Reshaping a minibinder against a phage ABA sandwich protein

A tryptophan stood out at the site on the target, a phage ABA sandwich domain-containing protein, offering a broad aromatic face beside a strand. The binder was a 68-residue miniprotein. All structures and binding effects here were model predictions, and experiments might show something different.

Target sequence, possibly a single domain of the protein: MTEQQIIKTLATEVMGWRWIYHVELDLWGWHSPDEFRKGWNPLENIADAWMIVEKFKNGDPILRAKFAVLLPVIIYEIEPKDICKAAMKVVAEHYGN

Starting binder: EEPVLVLELDEEEFKKNKEAFEEGEIDDELLEEFKELAEQFVDPDVPWYIEPEIINGKLYFVARILEN

Computed backbone of the complex, before any changes:
Amino acid sequence: MTEQQIIKTLATEVMGWRWIYHVELDLWGWHSPDEFRKGWNPLENIADAWMIVEKFKNGDPILRAKFAVLLPVIIYEIEPKDICKAAMKVVAEHYGN
Amino acid sequence: EEPVLVLELDEEEFKKNKEAFEEGEIDDELLEEFKELAEQFVDPDVPWYIEPEIINGKLYFVARILEN
């Protein structure tokens, strides 16, 4: 998968966002009921990646546990790509069943 | 989430845009044409957006009011 495909999968399958064109702003971005977000990149940006962590933290306990065990144990070794890789693995397993 | 306007792309337009859409690119001319049409159905003071949708293997542009 390309990086763009990974980001799209995480935005749609984990965050539940939709890719839209905001007419007034003349911009493409991610839409949820509460916000419109441009330029989300959890592969490179730790703040963006941490949104994935928060989504699992507040979600289904089984998926939360599956996600958590895939992360590096040492907190300062957790990087954006580690979070995305773990999330992608949970997504693949969830829809593979 | 009731759409304001839905437009099905014809088969030639779909074939031209399918590969681009899958790579995250949308033809700007096509988007502008739909925008000009949809503006007739939207209050100019109300925020709105355009979303591409694939339904039963066909590509649609959908206009919706942006709700807070």

That tryptophan, the target's Trp28, was touched by the binder's Ile26, Leu31 and Pro52. Beside it the two proteins paired strands, with backbone hydrogen bonds from binder Trp48 to target Val23 and from binder Ile50 to target Tyr21. Below, mutated residues always belong to the binder and their partners to the target.

The first candidate had glutamate in place of both Lys35 and Ile50, and alanine in place of Asn68. Lys35 had rested on Val23, Ile50 had packed against Tyr21 and Val23, and Asn68 had grazed Pro33. The binder bearing these mutations was predicted to engage the target far less tightly than the starting design. No reliable pose emerged. Two carboxylates beside a nonpolar valine were plausibly costly, though no mutation was tested alone.

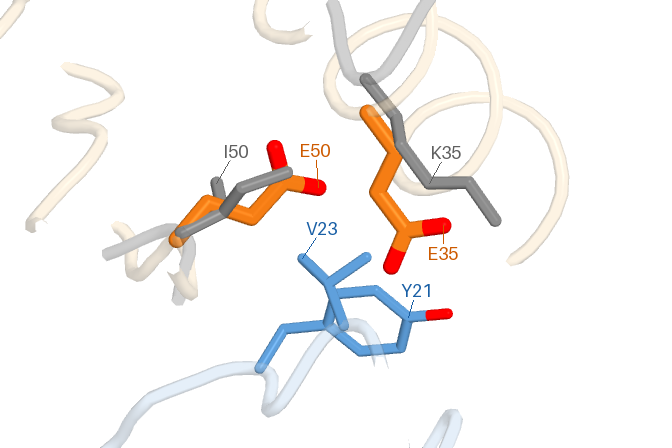
Glutamate in place of Ile50 and Lys35, overlaid on the earlier pose near target Tyr21 and Val23, with old side chains gray, new ones orange and target residues blue. Only one of the repeated predictions is pictured each time, with dashes for its possible hydrogen bonds; only those that persist from model to model count as bonds in the text.

Next came asparagine in place of Glu23, a helix residue with no lasting target contact. Predicted affinity stayed about the same. Asn23 only brushed Gln4 and Gln5, probably too lightly to matter.

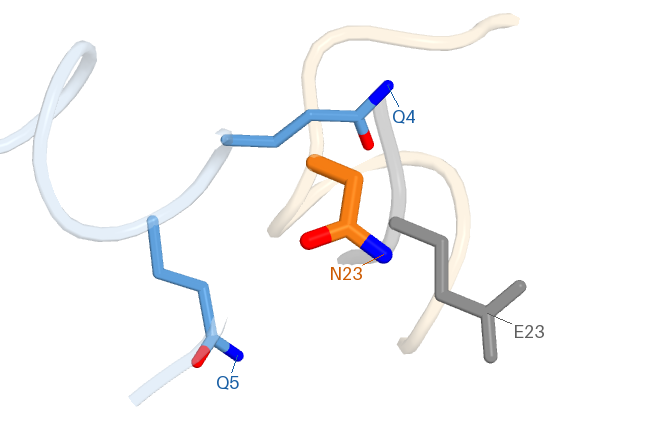
Asparagine in place of Glu23, with target Gln4 and Gln5.

Another candidate combined aspartate in place of Glu1, leucine in place of Phe21 and alanine in place of Leu30, none of which had steadily touched the target. After these mutations, the model showed rough parity in affinity with the running best. Leu21 made a backbone hydrogen bond to Lys8, while Glu53 lost its salt bridge to Arg18. The two effects may have cancelled, or both may have been minor.

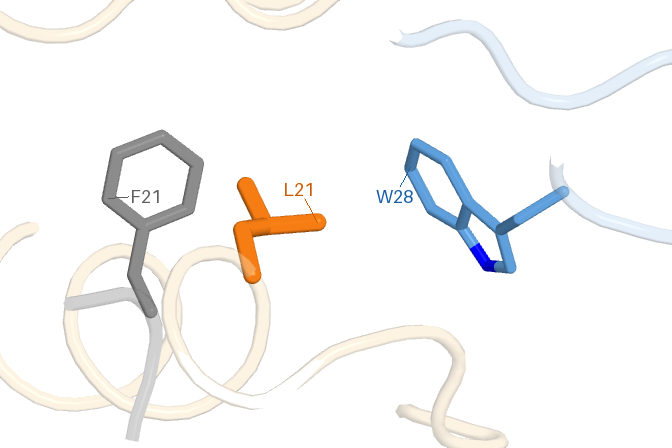
Leucine in place of Phe21, with target Trp28.

Tyrosine in place of Leu31 was tried with asparagine in place of Glu51 and isoleucine in place of Leu66. Leu31 had packed against Tyr21 and Trp28, Glu51 had lain on Ile20 and formed a salt bridge with Arg18, and Leu66 had touched His22 and His31. For predicted binding, the combination was strongly detrimental. The model could not place the binder with confidence. Tyrosine may have crowded the two target rings, but all three mutations disturbed existing contacts.

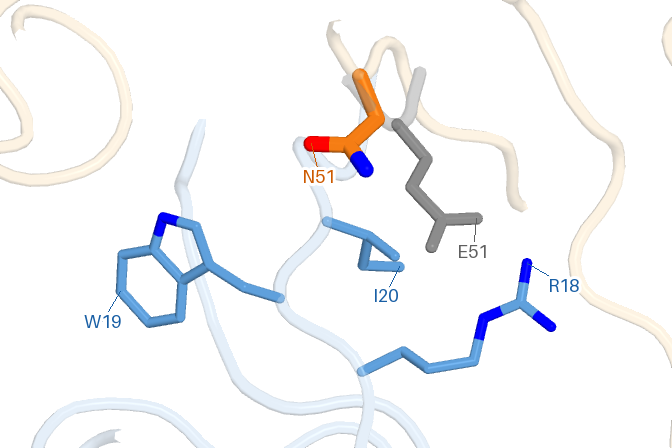
Asparagine in place of Glu51, overlaid on the earlier pose near target Arg18, Trp19 and Ile20.

Alanine in place of Glu51 then removed the side chain that met Arg18 and Ile20, with nothing else changed. This binder was expected to engage the target about as tightly as the running best. Ala51 kept only the Ile20 contact. The salt bridge apparently contributed little, as often happens when water solvates both charges well.

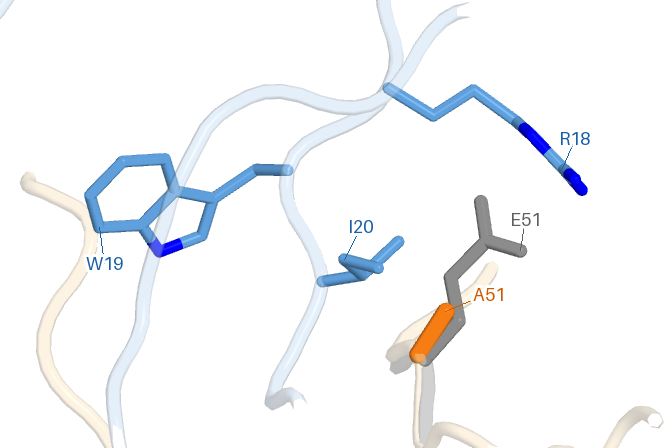
Alanine in place of Glu51, with target Arg18, Trp19 and Ile20.

Phenylalanine went in place of Leu66, the loop residue lying against His22 and His31. Predicted affinity went up, and this candidate became the running best. Phe66 kept both histidine contacts and also reached Ile20 and Phe36. Its larger, flat ring probably covered this largely aromatic patch more fully than leucine could.

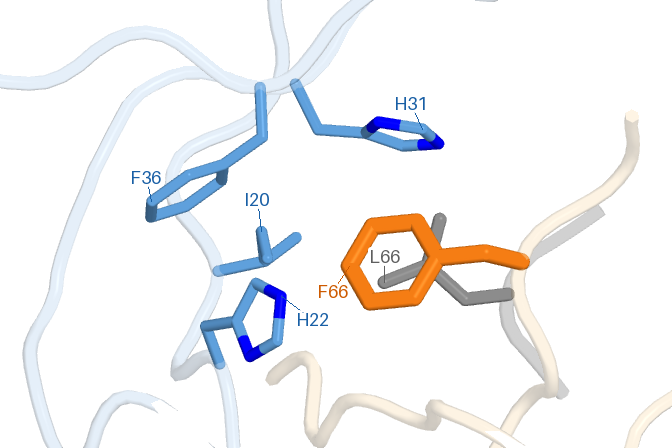
Phenylalanine in place of Leu66, with target Ile20, His22, His31 and Phe36.

The following candidate had valine in place of Ile50, aspartate in place of Glu51 and asparagine in place of Phe66. The old residues had covered Tyr21 and Val23, Arg18 and Ile20, and the histidine patch, respectively. After these mutations, the model showed a large loss in affinity relative to the running best. It found no dependable pose. All three side chains had shrunk, which likely left too little nonpolar surface to bury.

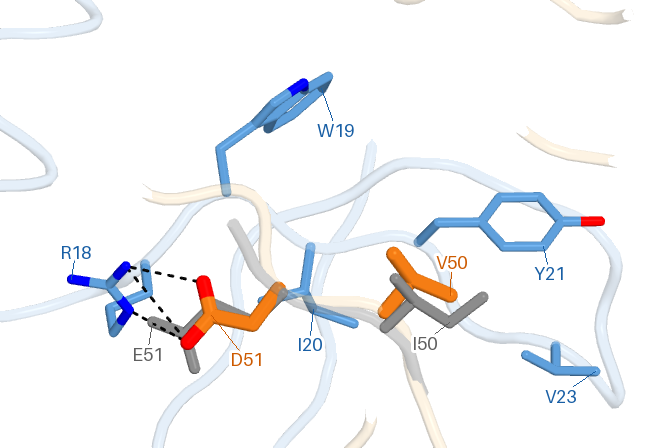
Valine in place of Ile50 and aspartate in place of Glu51, with target Arg18, Ile20, Tyr21 and Val23.

Tyrosine in place of Phe21, leucine in place of Ile26 and alanine in place of Tyr49 came together. Phe21 had made no regular contact, Ile26 had touched Trp28, and Tyr49 had lain across Ile20 and His31. As far as modelled binding went, the set was very detrimental. The binder's position became uncertain. Losing the ring at position 49 was a likely cause, although reshaping the Trp28 contact could also have mattered.

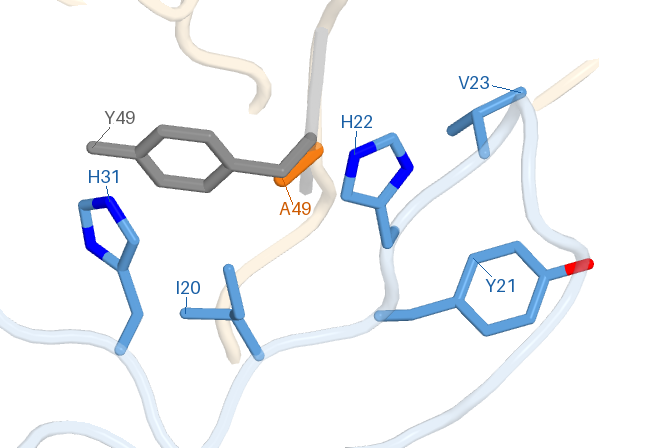
Alanine in place of Tyr49, with target Ile20, His22 and His31.

Lysine was put in place of Gln40, a helix residue that did not steadily meet the target. The resulting binder was predicted to hold on about as tightly as the running best. Lys40 also found no partner, so its charge presumably had little to act on.

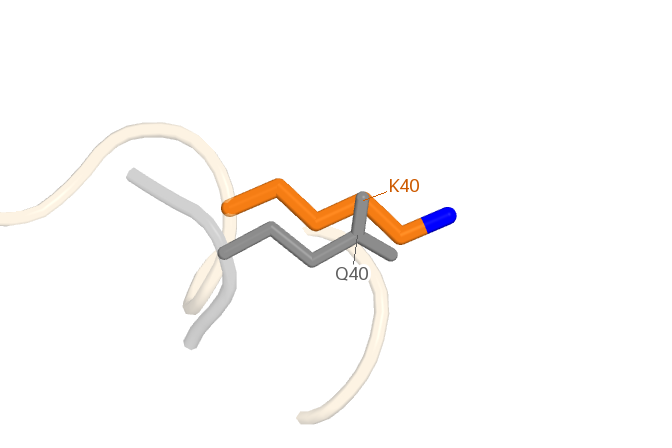
Lysine in place of Gln40, with no target residue near enough to draw.

Valine in place of Leu31 was joined by alanine in place of Pro47 and proline in place of Tyr49. Leu31 had touched Tyr21 and Trp28, Pro47 had skimmed Glu24, and Tyr49 had covered Ile20 and His31. Predicted affinity fell sharply. No trustworthy complex was obtained. Proline lacks a backbone amide hydrogen and may have distorted the pairing strand, while the shorter valine may have fallen short of the target's rings.

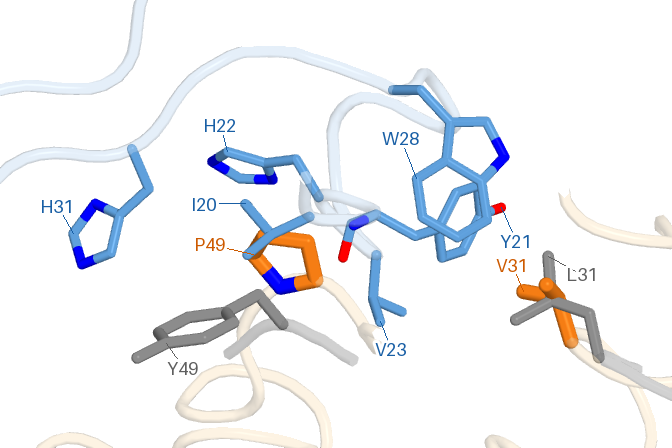
Proline in place of Tyr49 and valine in place of Leu31, overlaid on the earlier pose near target Ile20, Tyr21, Trp28 and His31.

A further candidate carried leucine in place of both Ile26 and Ile50, and tyrosine in place of Phe66. These residues had packed, in turn, against Trp28, against Tyr21 and Val23, and against the histidine patch. After the mutations, computed affinity showed a steep loss relative to the running best. The pose was unresolved. Even conservative swaps can add up: leucine suits strands less well than isoleucine, and the tyrosine hydroxyl may have lacked room or a partner.

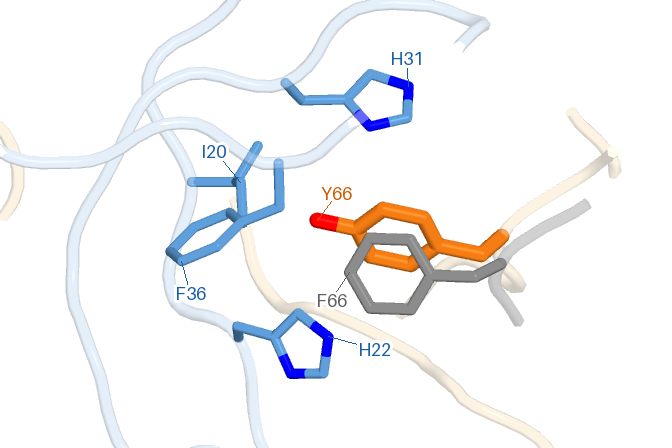
Tyrosine in place of Phe66, with target Ile20, His22, His31 and Phe36.

Histidine in place of Glu22, leucine in place of Pro47 and phenylalanine in place of Tyr49 followed. Glu22 and Pro47 had lightly touched Lys8 and Glu24, respectively, and Tyr49 had sat on Ile20 and His31. For predicted binding, these mutations were roughly neutral. His22 still only grazed Lys8, Leu47 leaned on Glu24, and Phe49 kept both of tyrosine's contacts. This suggested that the hydroxyl at position 49 was dispensable.

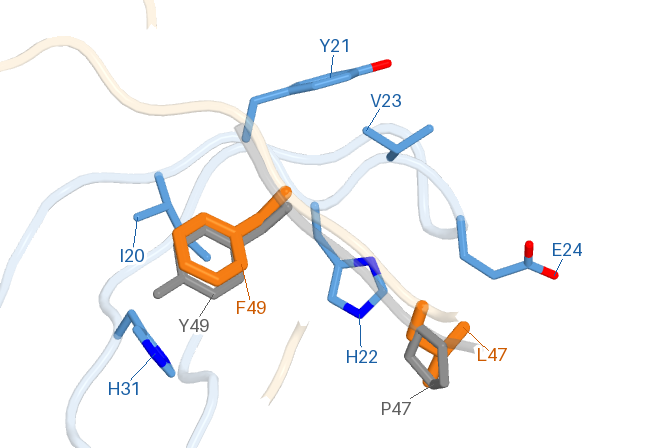
Phenylalanine in place of Tyr49 and leucine in place of Pro47, with target Ile20, Glu24 and His31.

Asparagine in place of Pro47 changed only that glancing contact with Glu24. The binder bearing it was modelled as engaging the target about as tightly as the running best. Asn47 formed a hydrogen bond to Glu24, which perhaps merely replaced bonds to water.

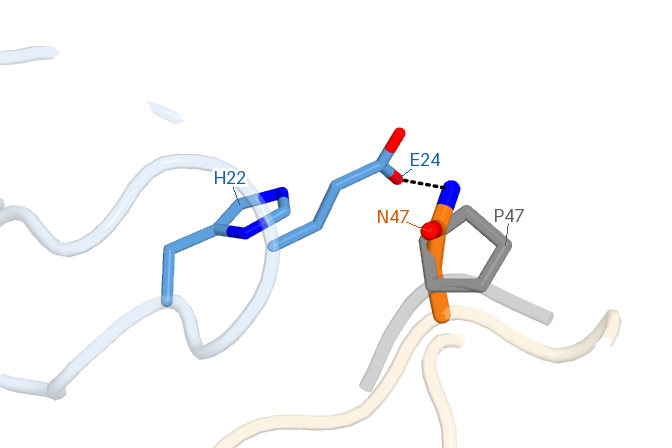
Asparagine in place of Pro47, with target His22 and Glu24.

Phenylalanine in place of Trp48, tryptophan in place of Tyr49 and asparagine in place of Phe66 altered the residues on Val23, on Ile20 and His31, and on the histidine patch. Predicted affinity dropped a long way. Phe48 still touched Val23 but lost the backbone hydrogen bond, Trp49 retained its partners, and Asn66 had no steady contact. Leu31 also left Trp28, while Glu1 picked up a salt bridge to Arg18 and a hydrogen bond to His31. Those polar additions apparently could not replace the lost packing and strand pairing.

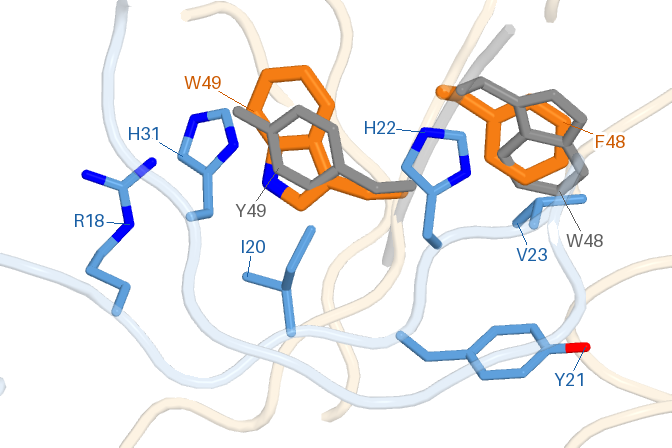
Tryptophan in place of Tyr49 and phenylalanine in place of Trp48, with target Ile20, Val23 and His31.

Arginine in place of Pro47 came with isoleucine in place of Trp48 and valine in place of Phe66. Pro47 had barely reached Glu24, Trp48 had paired with Val23, and Phe66 had spanned the histidine patch. After these mutations, the prediction showed a large loss in affinity. No convincing pose remained. Removing two large rings probably outweighed any attraction between arginine and Glu24.

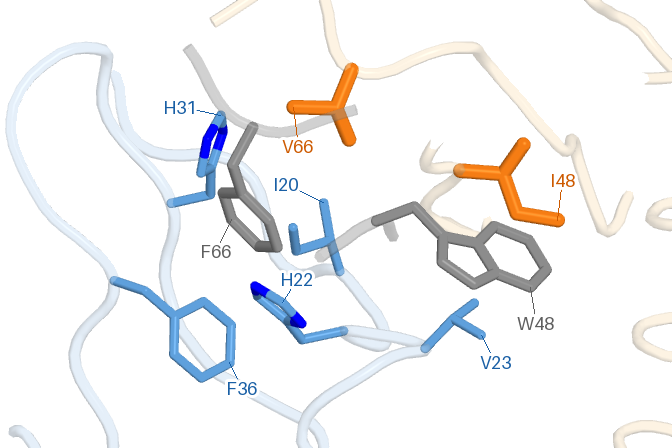
Isoleucine in place of Trp48 and valine in place of Phe66, with target Ile20, His22, Val23, His31 and Phe36.

Another candidate had lysine in place of Phe21, proline in place of Glu51 and aspartate in place of Glu53. Phe21 had lacked a steady partner, Glu51 had met Arg18 and Ile20, and Glu53 had by then only brushed Arg18. As far as computed binding went, the trio was severely detrimental. The model settled on no firm arrangement. Since alanine had been tolerated at position 51, strand distortion by proline was a better suspect than the lost charge, though lysine might also have unsettled the fold.

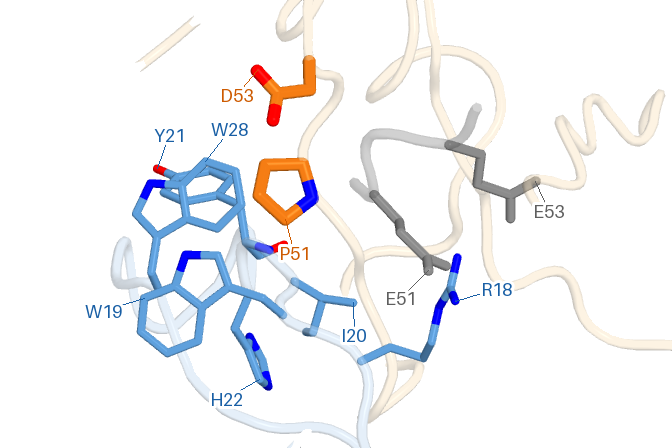
Proline in place of Glu51 and aspartate in place of Glu53, overlaid on the earlier pose near target Arg18, Ile20 and Trp28.

Leucine in place of Phe14 and threonine in place of Glu25, both at positions without steady contacts, accompanied tyrosine in place of Glu51, the partner of Arg18 and Ile20. This binder was predicted to engage the target more tightly than the running best, and all three mutations were carried forward. Tyr51 packed against Arg18 and Ile20 without a salt bridge, while Leu14 and Thr25 made no lasting contact. A ring can cover both an arginine and a nonpolar neighbour, making tyrosine a plausible contributor, but its effect was not isolated.

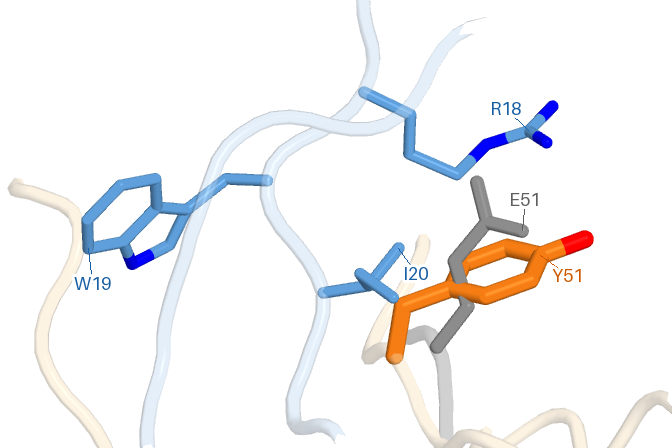
Tyrosine in place of Glu51, with target Arg18, Trp19 and Ile20.

Asparagine in place of Pro47, which had grazed Glu24, returned alongside lysine in place of Ile54 and methionine in place of Leu59, neither a regular contact. Predicted affinity went up, making this the running best. Asn47 now lay against His22, while Lys54 and Met59 had no steady partners. Elsewhere, Thr25 came to rest on Trp28, and Arg64 no longer sat near the like-charged Arg18. Asparagine alone had been neutral earlier, so a subtle repositioning may have helped, but the contacts did not single out a cause.

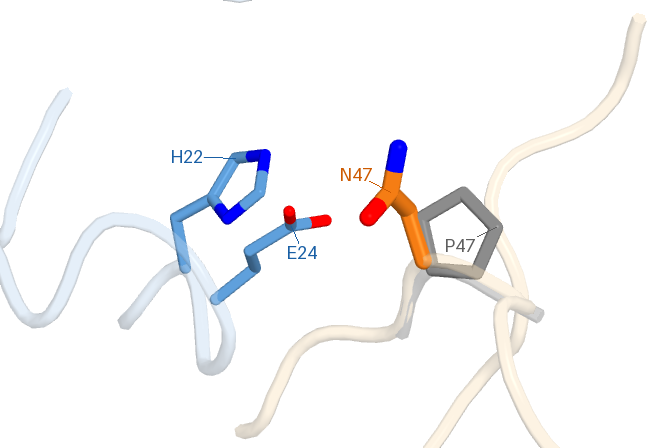
Asparagine in place of Pro47, with target His22 and Glu24.

That candidate was the best overall, with a confidently modelled interface and far better predicted binding than the start. It retained Leu14, Thr25, Asn47, Tyr51, Lys54, Met59 and Phe66.

Final binder: EEPVLVLELDEEELKKNKEAFEEGTIDDELLEEFKELAEQFVDPDVNWYIYPEKINGKMYFVARIFEN

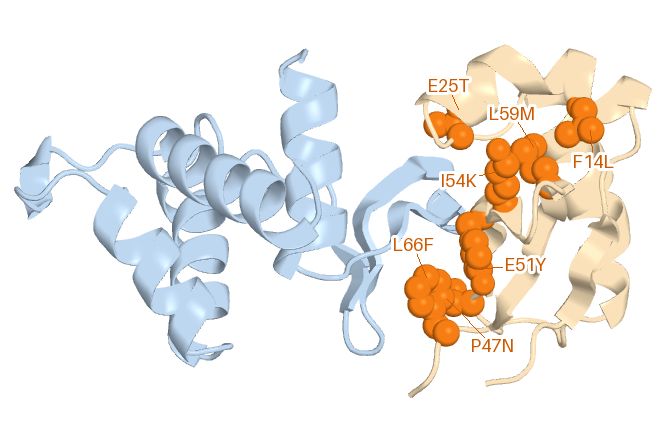
The final complex, with the target pale blue, the binder pale orange and side chains that differ from the start as orange spheres.

The predictions favored an intact binder strand, with Trp48 and Ile50 pairing with and packing against the target's Val23 and Tyr21. They favored aromatic rings around target Ile20: tyrosine or phenylalanine at binder position 49, probably tyrosine at 51, and phenylalanine at 66 against His22 and His31, the only improvement traced to a single mutation. Binder Thr25, Ile26 and Pro52 covered target Trp28, while Leu31 and Lys35 rested on Tyr21 and Val23. Position 47 accepted varied side chains, and individual polar contacts at the rim made little predicted difference. The things to avoid, inferred from combined mutations, were proline at 49 or 51, acidic residues beside target Val23, smaller side chains at 48, 49 or 66, and reshaping several packing residues at once.